Q: The target is a cadherin domain of mouse Cadherin-3: VPPSKVIEAQEGISIGELVCIYTAQDPDKEDQKISYTISRDPANWLAVDPDSGQITAAGILDREDEQFVKNNVYEVMVLATDSGNPPTTGTGTLLLTLTDINDHGP

The starting antibody Fv is: VH: QVQLQESGPGLVKPSQTLSLTCSFSGFSLSDNLMAVGWIRQPSGKGLEWLAHIYNGDGAAYNPSLKSRLTISKDTSKNQVSLKITSVTAADTAVYFCAHSRLPSQRFYYWGQGTLVTVSS VL: DIQMTQSTSSLSASVGDRVTITCRASQSIDKLVNWYQQKPGKAVKLLIYYASRLQSGVPSRFSGSGSGTDYTLTISSLQQEDFATYFCQQSLLPPTTFGQGTKLEIK

The predicted pose of the binder on its target:
Amino acid sequence: VPPSKVIEAQEGISIGELVCIYTAQDPDKEDQKISYTISRDPANWLAVDPDSGQITAAGILDREDEQFVKNNVYEVMVLATDSGNPPTTGTGTLLLTLTDINDHGP
Amino acid sequence: QVQLQESGPGLVKPSQTLSLTCSFSGFSLSDNLMAVGWIRQPSGKGLEWLAHIYNGDGAAYNPSLKSRLTISKDTSKNQVSLKITSVTAADTAVYFCAHSRLPSQRFYYWGQGTLVTVSS
Amino acid sequence: DIQMTQSTSSLSASVGDRVTITCRASQSIDKLVNWYQQKPGKAVKLLIYYASRLQSGVPSRFSGSGSGTDYTLTISSLQQEDFATYFCQQSLLPPTTFGQGTKLEIK
């Protein structure tokens, strides 16, 4: 089962900036290739590199967008598929806690 | 088949604005993962990333040059433009545009480059 | 910014040789390195991405390896058309940055 992750991401980060690197790599199978896809990203705010698990912003993350964000958390689902025969696919949850961007100071 | 072609003025005087255009085919910026980037290479030197433009209003700039750079697009014409203000001799370089995708920042396909010389 | 250093600016080798070009990052970059080939008057060509993955259409004599801060591009049997300058690029953190290049001269 791929891991679930809770991370912080600053709202308003630039498109193309790194959010996290998501890995489902089994340390006992370091030679096994894992392929990653996003299965649920309802706001289309993220992109994942299928080879590395690098996740970057592909849209403007907005913690006030109540359609997608609840209690400052944006929930994303990531699929991880191993290179077995047959391949095994698992689903992991990524919970992004969106932090405020302070443009004006206290 | 992805293809990109740069066009530019060739010669620009110091303190003026350098304007470049990238015309491309084989992909569209209406796809939300697609991007076009600008990279330059001064003579005999390495490559320096300048900017990316994505679908929507997203643009990213090299912080060292951000105050002088503006990237824009015309999605219907498959064109991207880059402006560099207040040029100096240090802006003399071959300028490339290149196709990229989120999130990798890999430059999959490049144009052949256009030389811009900044000279009095 | 993450600095990418190619400590060798020029390298001479003969056709048939095995050639290794190295690249060092100023911090760990988790294999988020790409390699490019530049020939005069031609479009730059992506060779290797994610440290070791071969781009479509690139001959199998090209390979990449490395981890952490140290990465290599290897040409297993150098051919005449491989005369070029080679660049590494980190794609972990903006601004994306390139090494200074290694010019491969044949002979």

A: All structures and binding effects discussed here come from computation, not measurement.

Q: With each chain numbered sequentially, round one is VH Q105P. What happens?

A: VH Gln105, in CDR-H3, only grazes target Gly16. The variant ranks worse than the start. The model finds no reliable pose; proline may restrict the loop's shape.

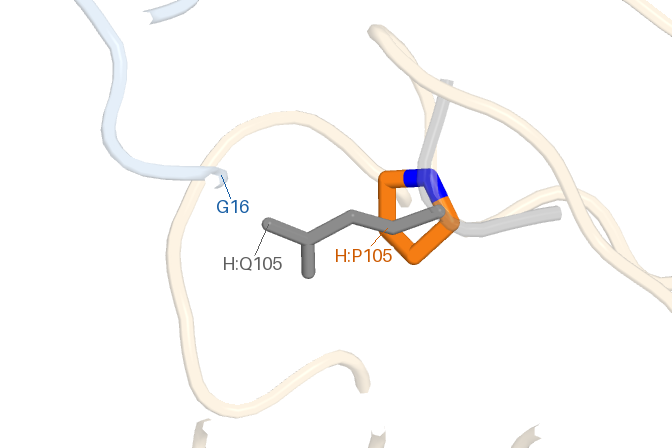
VH Q105P near target Gly16, with the old side chain gray, the new one orange and the target blue. Each close-up shows one of several predicted models, with close polar atoms joined by dashes; the description keeps to bonds found in a majority of the models.

Q: What about VH L102W + VH P103I + VL Y49N?

A: In CDR-H3, VH Leu102 rests on target Ile15 and Ala58, and VH Pro103 on target Ala47, Val48, Asp49 and Thr56. Framework VL Tyr49 meets target Asp51. Predicted binding is weaker. The pose is uncertain, and crowding is plausible, but no single change can be blamed.

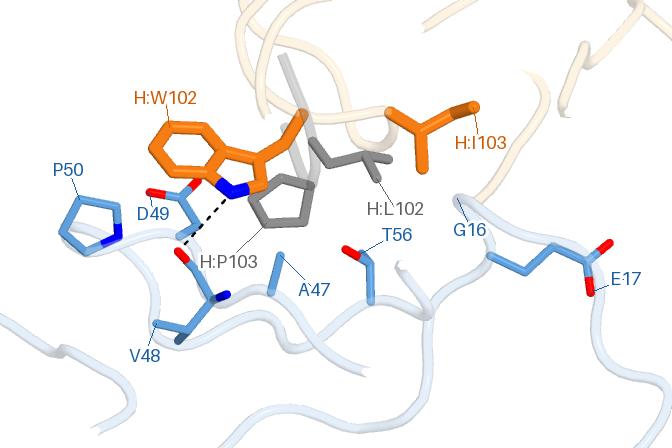
VH L102W + VH P103I with target Ala47, Val48, Asp49 and Thr56.

Q: And VH S104R?

A: VH Ser104, in CDR-H3, brushes target Asp49. The variant comes out behind in the prediction. It has no dependable pose; arginine may be too bulky here despite the nearby opposite charge.

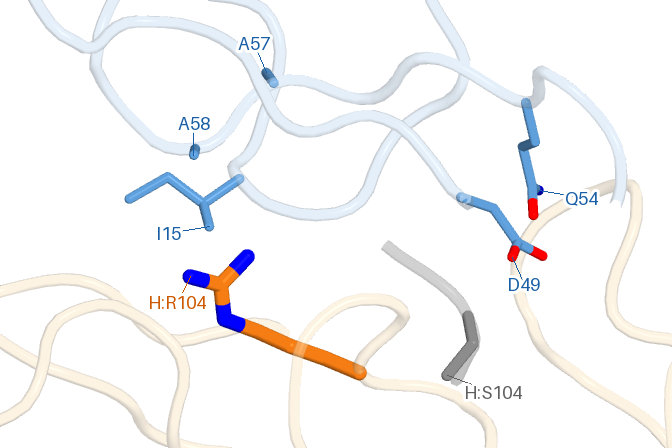
VH S104R, overlaid on the earlier pose, near target Asp49 and Gln54.

Q: What does VH G56N do?

A: VH Gly56, in CDR-H2, makes no consistent contact with the target. This change ranks better and is kept. VH Asn56 hydrogen-bonds to the backbone of target Ala58, probably adding an anchor, and VH Leu33 now meets target Ala47.

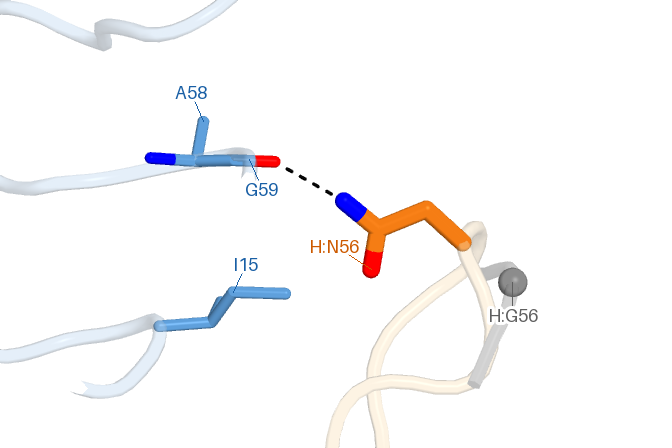
VH G56N beside target Ile15, Ala58 and Gly59.

Q: How does VH N56G + VL L32W + VL Y50S fare?

A: VH Asn56 holds that backbone bond, VL Leu32 in CDR-L1 touches target Gln54, and VL Tyr50 in CDR-L2 covers target Asp51 and Ser52. Predicted binding is far weaker than for the best design so far. No clear pose emerges, perhaps because several contacts are disturbed together.

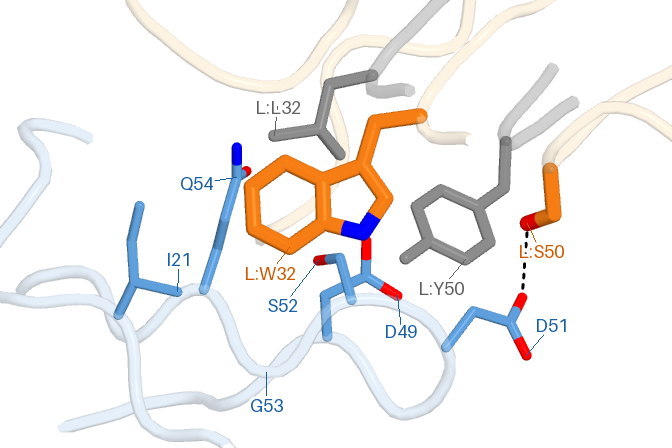
VL L32W + VL Y50S near target Asp51, Ser52 and Gln54.

Q: And VL L32S + VL Y50H + VL S91G?

A: VL Leu32 and Tyr50 cover that same patch, while VL Ser91 in CDR-L3 makes a backbone hydrogen bond to target Gln54. The combination ranks far worse. The model cannot place it reliably; the smaller side chains may leave the patch poorly filled.

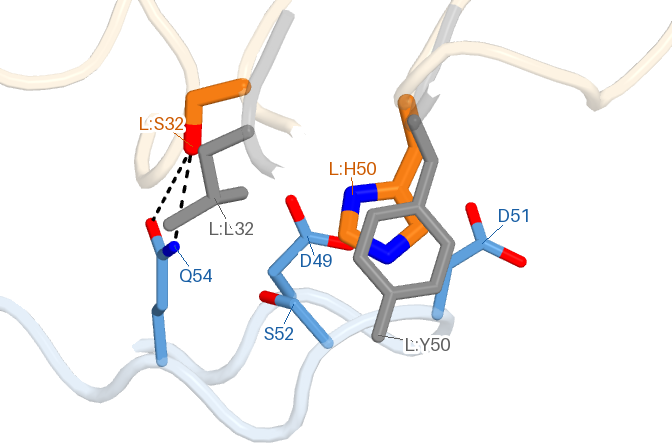
VL L32S + VL Y50H facing target Asp51, Ser52 and Gln54.

Q: What comes of VL R53D?

A: VL Arg53, in CDR-L2, forms a salt bridge with target Asp51 and lies against the like-charged target Lys33. The variant is much less likely to bind, by the model. Its pose is unresolved, but repulsion from target Asp51 probably outweighs any attraction to the lysine.

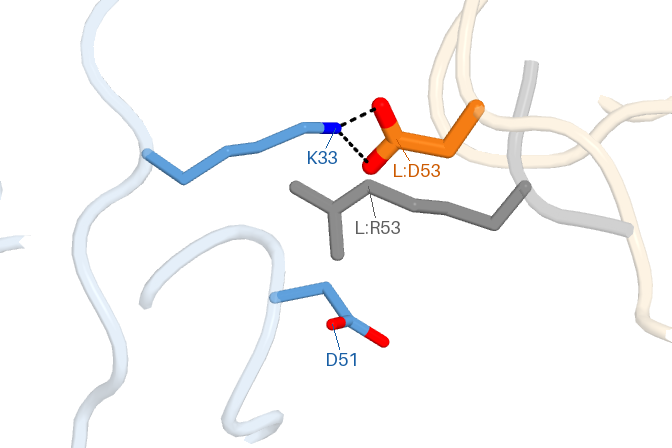
VL R53D with target Lys33 and Asp51.

Q: What about VH R106Y?

A: VH Arg106, in CDR-H3, forms salt bridges with target Asp49 and Asp51. Tyrosine comes out far behind in the prediction. There is no trustworthy pose, and a neutral ring presumably cannot replace the positive charge at this acidic patch.

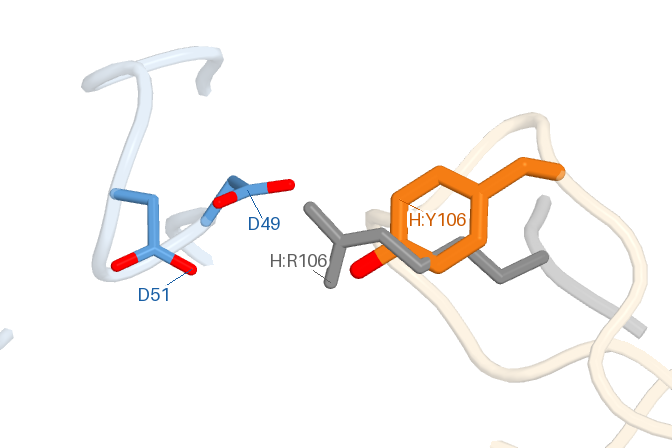
VH R106Y beside target Asp49 and Asp51.

Q: And the round with VL S91D?

A: VL Ser91 has its backbone hydrogen bond to target Gln54. The variant is predicted to bind worse. That bond survives, so the contacts do not explain the drop.

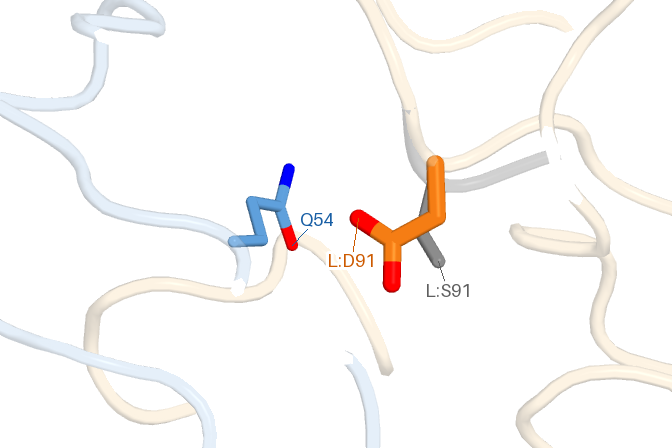
VL S91D next to target Gln54.

Q: How does VH Y54D + VH P103G + VL L92F do?

A: VH Tyr54 in CDR-H2 leans on target Ile15, VH Pro103 sits on the target's strands, and VL Leu92 in CDR-L3 has a backbone hydrogen bond to target Gln54. This set ranks far worse. No firm pose results; lost packing and a looser CDR-H3 could both contribute.

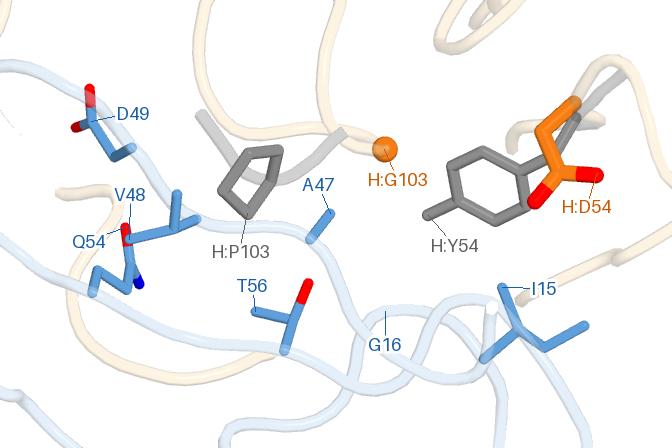
VH Y54D + VH P103G, overlaid on the earlier pose, near target Ile15, Ala47 and Thr56.

Q: What happens with VH L102I?

A: VH Leu102 lies against target Ile15 and Ala58. Predicted binding is much weaker. The pose is uncertain, but since leucine and isoleucine are both hydrophobic and equal in size, branching closer to the backbone may spoil the fit.

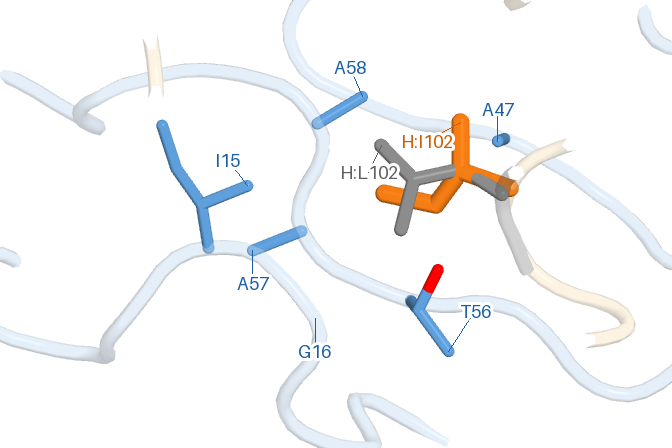
VH L102I among target Ile15, Ala47 and Ala58.

Q: And VH A60L?

A: VH Ala60, in CDR-H2, just reaches target Ile15. The variant comes out ahead in the prediction and becomes the best design so far. VH Leu60 settles on target Gly16 and Glu17, probably burying more surface. VH Tyr54 also gains target Gly16, while VH Leu33 loses target Ala47.

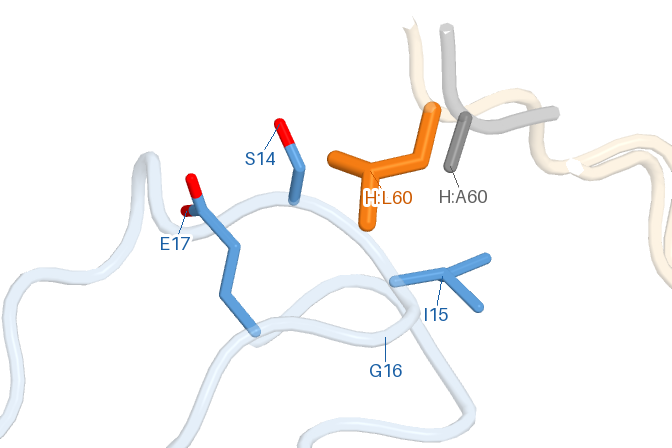
VH A60L by target Ile15, Gly16 and Glu17.

Q: What about VH G58D + VH R106N + VL S91M?

A: VH Gly58 in CDR-H2 skims target Ile15, VH Arg106 pairs with target Asp49, and VL Ser91 bonds to target Gln54. By the model, this variant is far less likely to bind. It lacks a reliable pose. Losing the arginine may matter, as with VH R106Y, but this round does not isolate it.

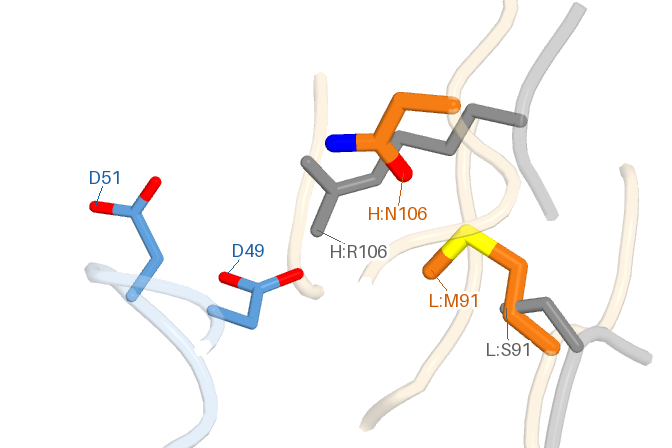
VH R106N + VL S91M near target Asp49 and Asp51.

Q: How does VL P94L fare?

A: VL Pro94, in CDR-L3, rests on target Glu17. The change ranks worse. Leucine keeps that contact, but VH Leu60 shifts from target Glu17 to Ile15, VH Tyr54 loses target Gly16, and VH Leu102 loses target Ile15. VH Leu33 regains target Ala47 and VH Arg106 regains target Asp51, so the contacts give no clear reason.

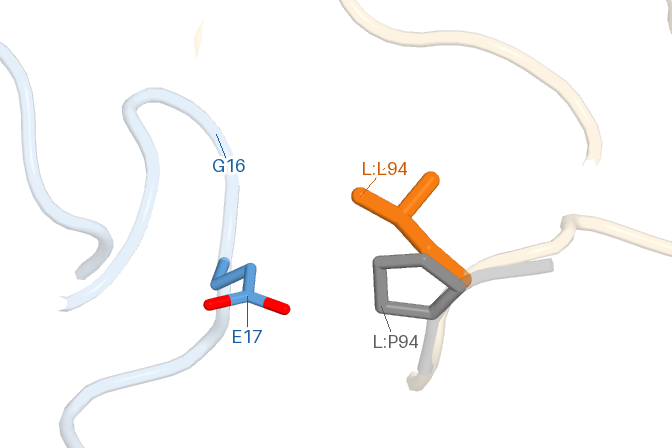
VL P94L beside target Gly16 and Glu17.

Q: What does VH P103R do?

A: VH Pro103 nestles against the target's strands at Ala47, Val48, Asp49 and Thr56. With arginine there, the design is predicted to bind far worse. The model settles on no convincing pose. Since the variants with isoleucine or glycine here also fall behind, albeit alongside other changes, this spot probably suits proline's compact, rigid ring.

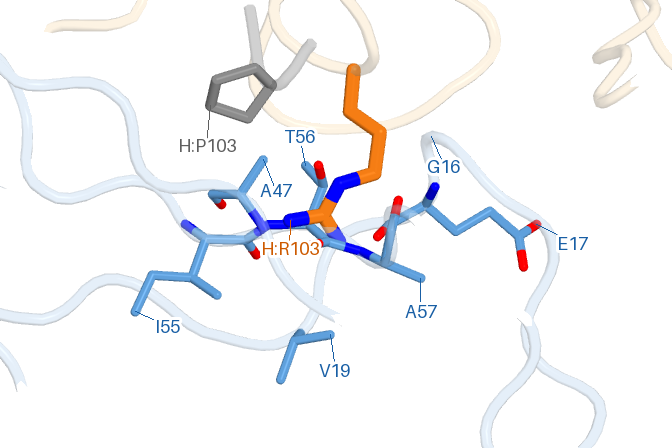
VH P103R, overlaid on the earlier pose, near target Ala47, Thr56 and Ala57.

Q: And VH N55W + VH L60A + VL P94L?

A: VH Asn55, in CDR-H2, has no lasting contact, VH Leu60 covers target Gly16 and Glu17, and VL Pro94 touches target Glu17. Predicted binding is stronger, and all three changes are kept. VH Trp55 lies on target Ala58, and VL Leu94 takes over target Gly16 and Glu17, while VH Ala60 merely grazes target Ile15. The gains and losses at VH Leu33, Tyr54, Leu102 and Arg106 repeat those seen with VL P94L alone. The tryptophan may add useful packing, and leucines at VH 60 and VL 94 may compete for one target loop when both are present, though no change can be credited alone.

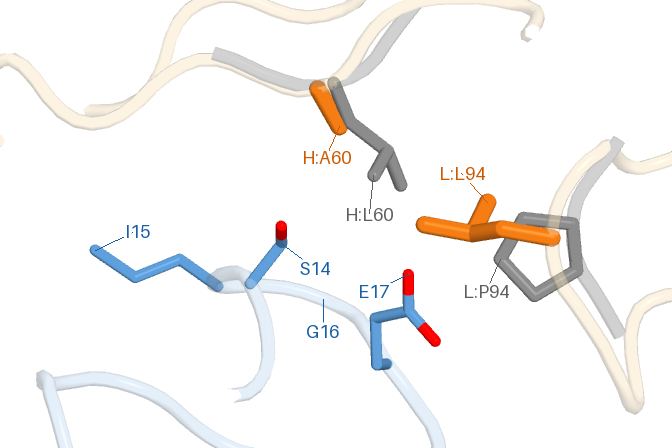
VH L60A + VL P94L by target Ile15, Gly16 and Glu17.

Q: What comes of VH N56F + VH P103R + VL R53Y?

A: VH Asn56 hydrogen-bonds to the backbone of target Ala58, VH Pro103 sits on the target's strands, and VL Arg53 pairs with target Asp51 while lying against target Lys33. The combination comes out far behind in the prediction. Its pose is unclear. VH P103R is already costly alone, and removing the side chains behind a hydrogen bond and a salt bridge may add to that.

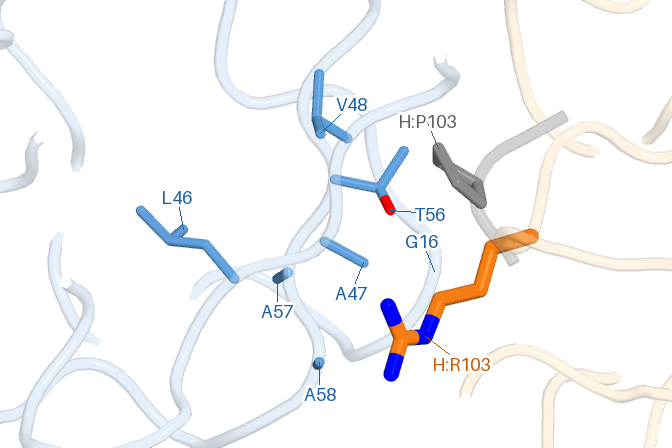
VH P103R among target Ala47, Val48 and Thr56.

Q: What about VL L32N?

A: VL Leu32 now rests on target Ile21 and Gln54. The variant ranks far worse than the best design so far. VL Asn32 still touches target Gln54 and adds a hydrogen bond to it, but no longer reaches target Ile21. VL Leu92 also trades its backbone hydrogen bond to target Gln54 for simple packing. The new bond probably cannot repay the loss of both the old one and a hydrophobic contact.

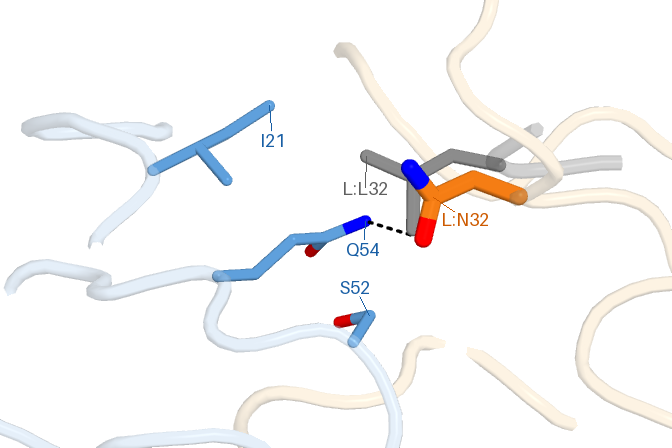
VL L32N with target Ile21, Ser52 and Gln54.

Q: Which design is best overall?

A: The one carrying VH N55W + VH G56N + VL P94L, with VH 60 back at its starting alanine. It ranks far better than the start, and the model is confident of its interface.

Its sequence is: VH: QVQLQESGPGLVKPSQTLSLTCSFSGFSLSDNLMAVGWIRQPSGKGLEWLAHIYWNDGAAYNPSLKSRLTISKDTSKNQVSLKITSVTAADTAVYFCAHSRLPSQRFYYWGQGTLVTVSS VL: DIQMTQSTSSLSASVGDRVTITCRASQSIDKLVNWYQQKPGKAVKLLIYYASRLQSGVPSRFSGSGSGTDYTLTISSLQQEDFATYFCQQSLLLPTTFGQGTKLEIK

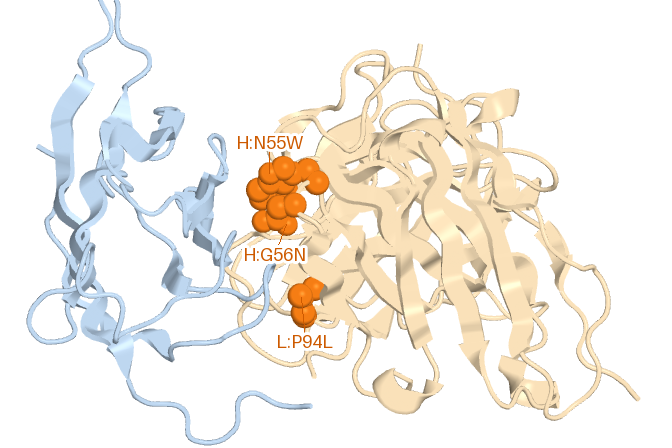
The whole final complex, with the target pale blue, the binder pale orange and the side chains that differ from the start as orange spheres.

Q: What does this target want from a binder?

A: The predictions favor positive charge facing target Asp49 and Asp51, supplied by VH Arg106 and VL Arg53, with VL Tyr50 packed alongside. They also favor a close nonpolar fit from CDR-H3, with VH Pro103 on the target's strands and VH Leu102 against target Ala47 and Ala58. Around target Ile21 and Gln54, they prefer hydrophobic VL Leu32, together with backbone hydrogen bonds from VL Ser91 and Leu92.

At target Ala58, the model favors a side chain that can hydrogen-bond to the backbone, as VH Asn56 does, and the best design adds VH Trp55 beside it. On the target loop from Ile15 to Glu17, it appears to prefer VH Tyr54 plus one leucine, from either VH 60 or VL 94.

The predictions argue against replacing VH Arg106 with a neutral residue, placing an acid at VL 53 or VL 91, and making VL 32 small and polar. They also disfavor reshaping CDR-H3, whether by arginine at VH 103 or VH 104, proline at VH 105, or even isoleucine at VH 102.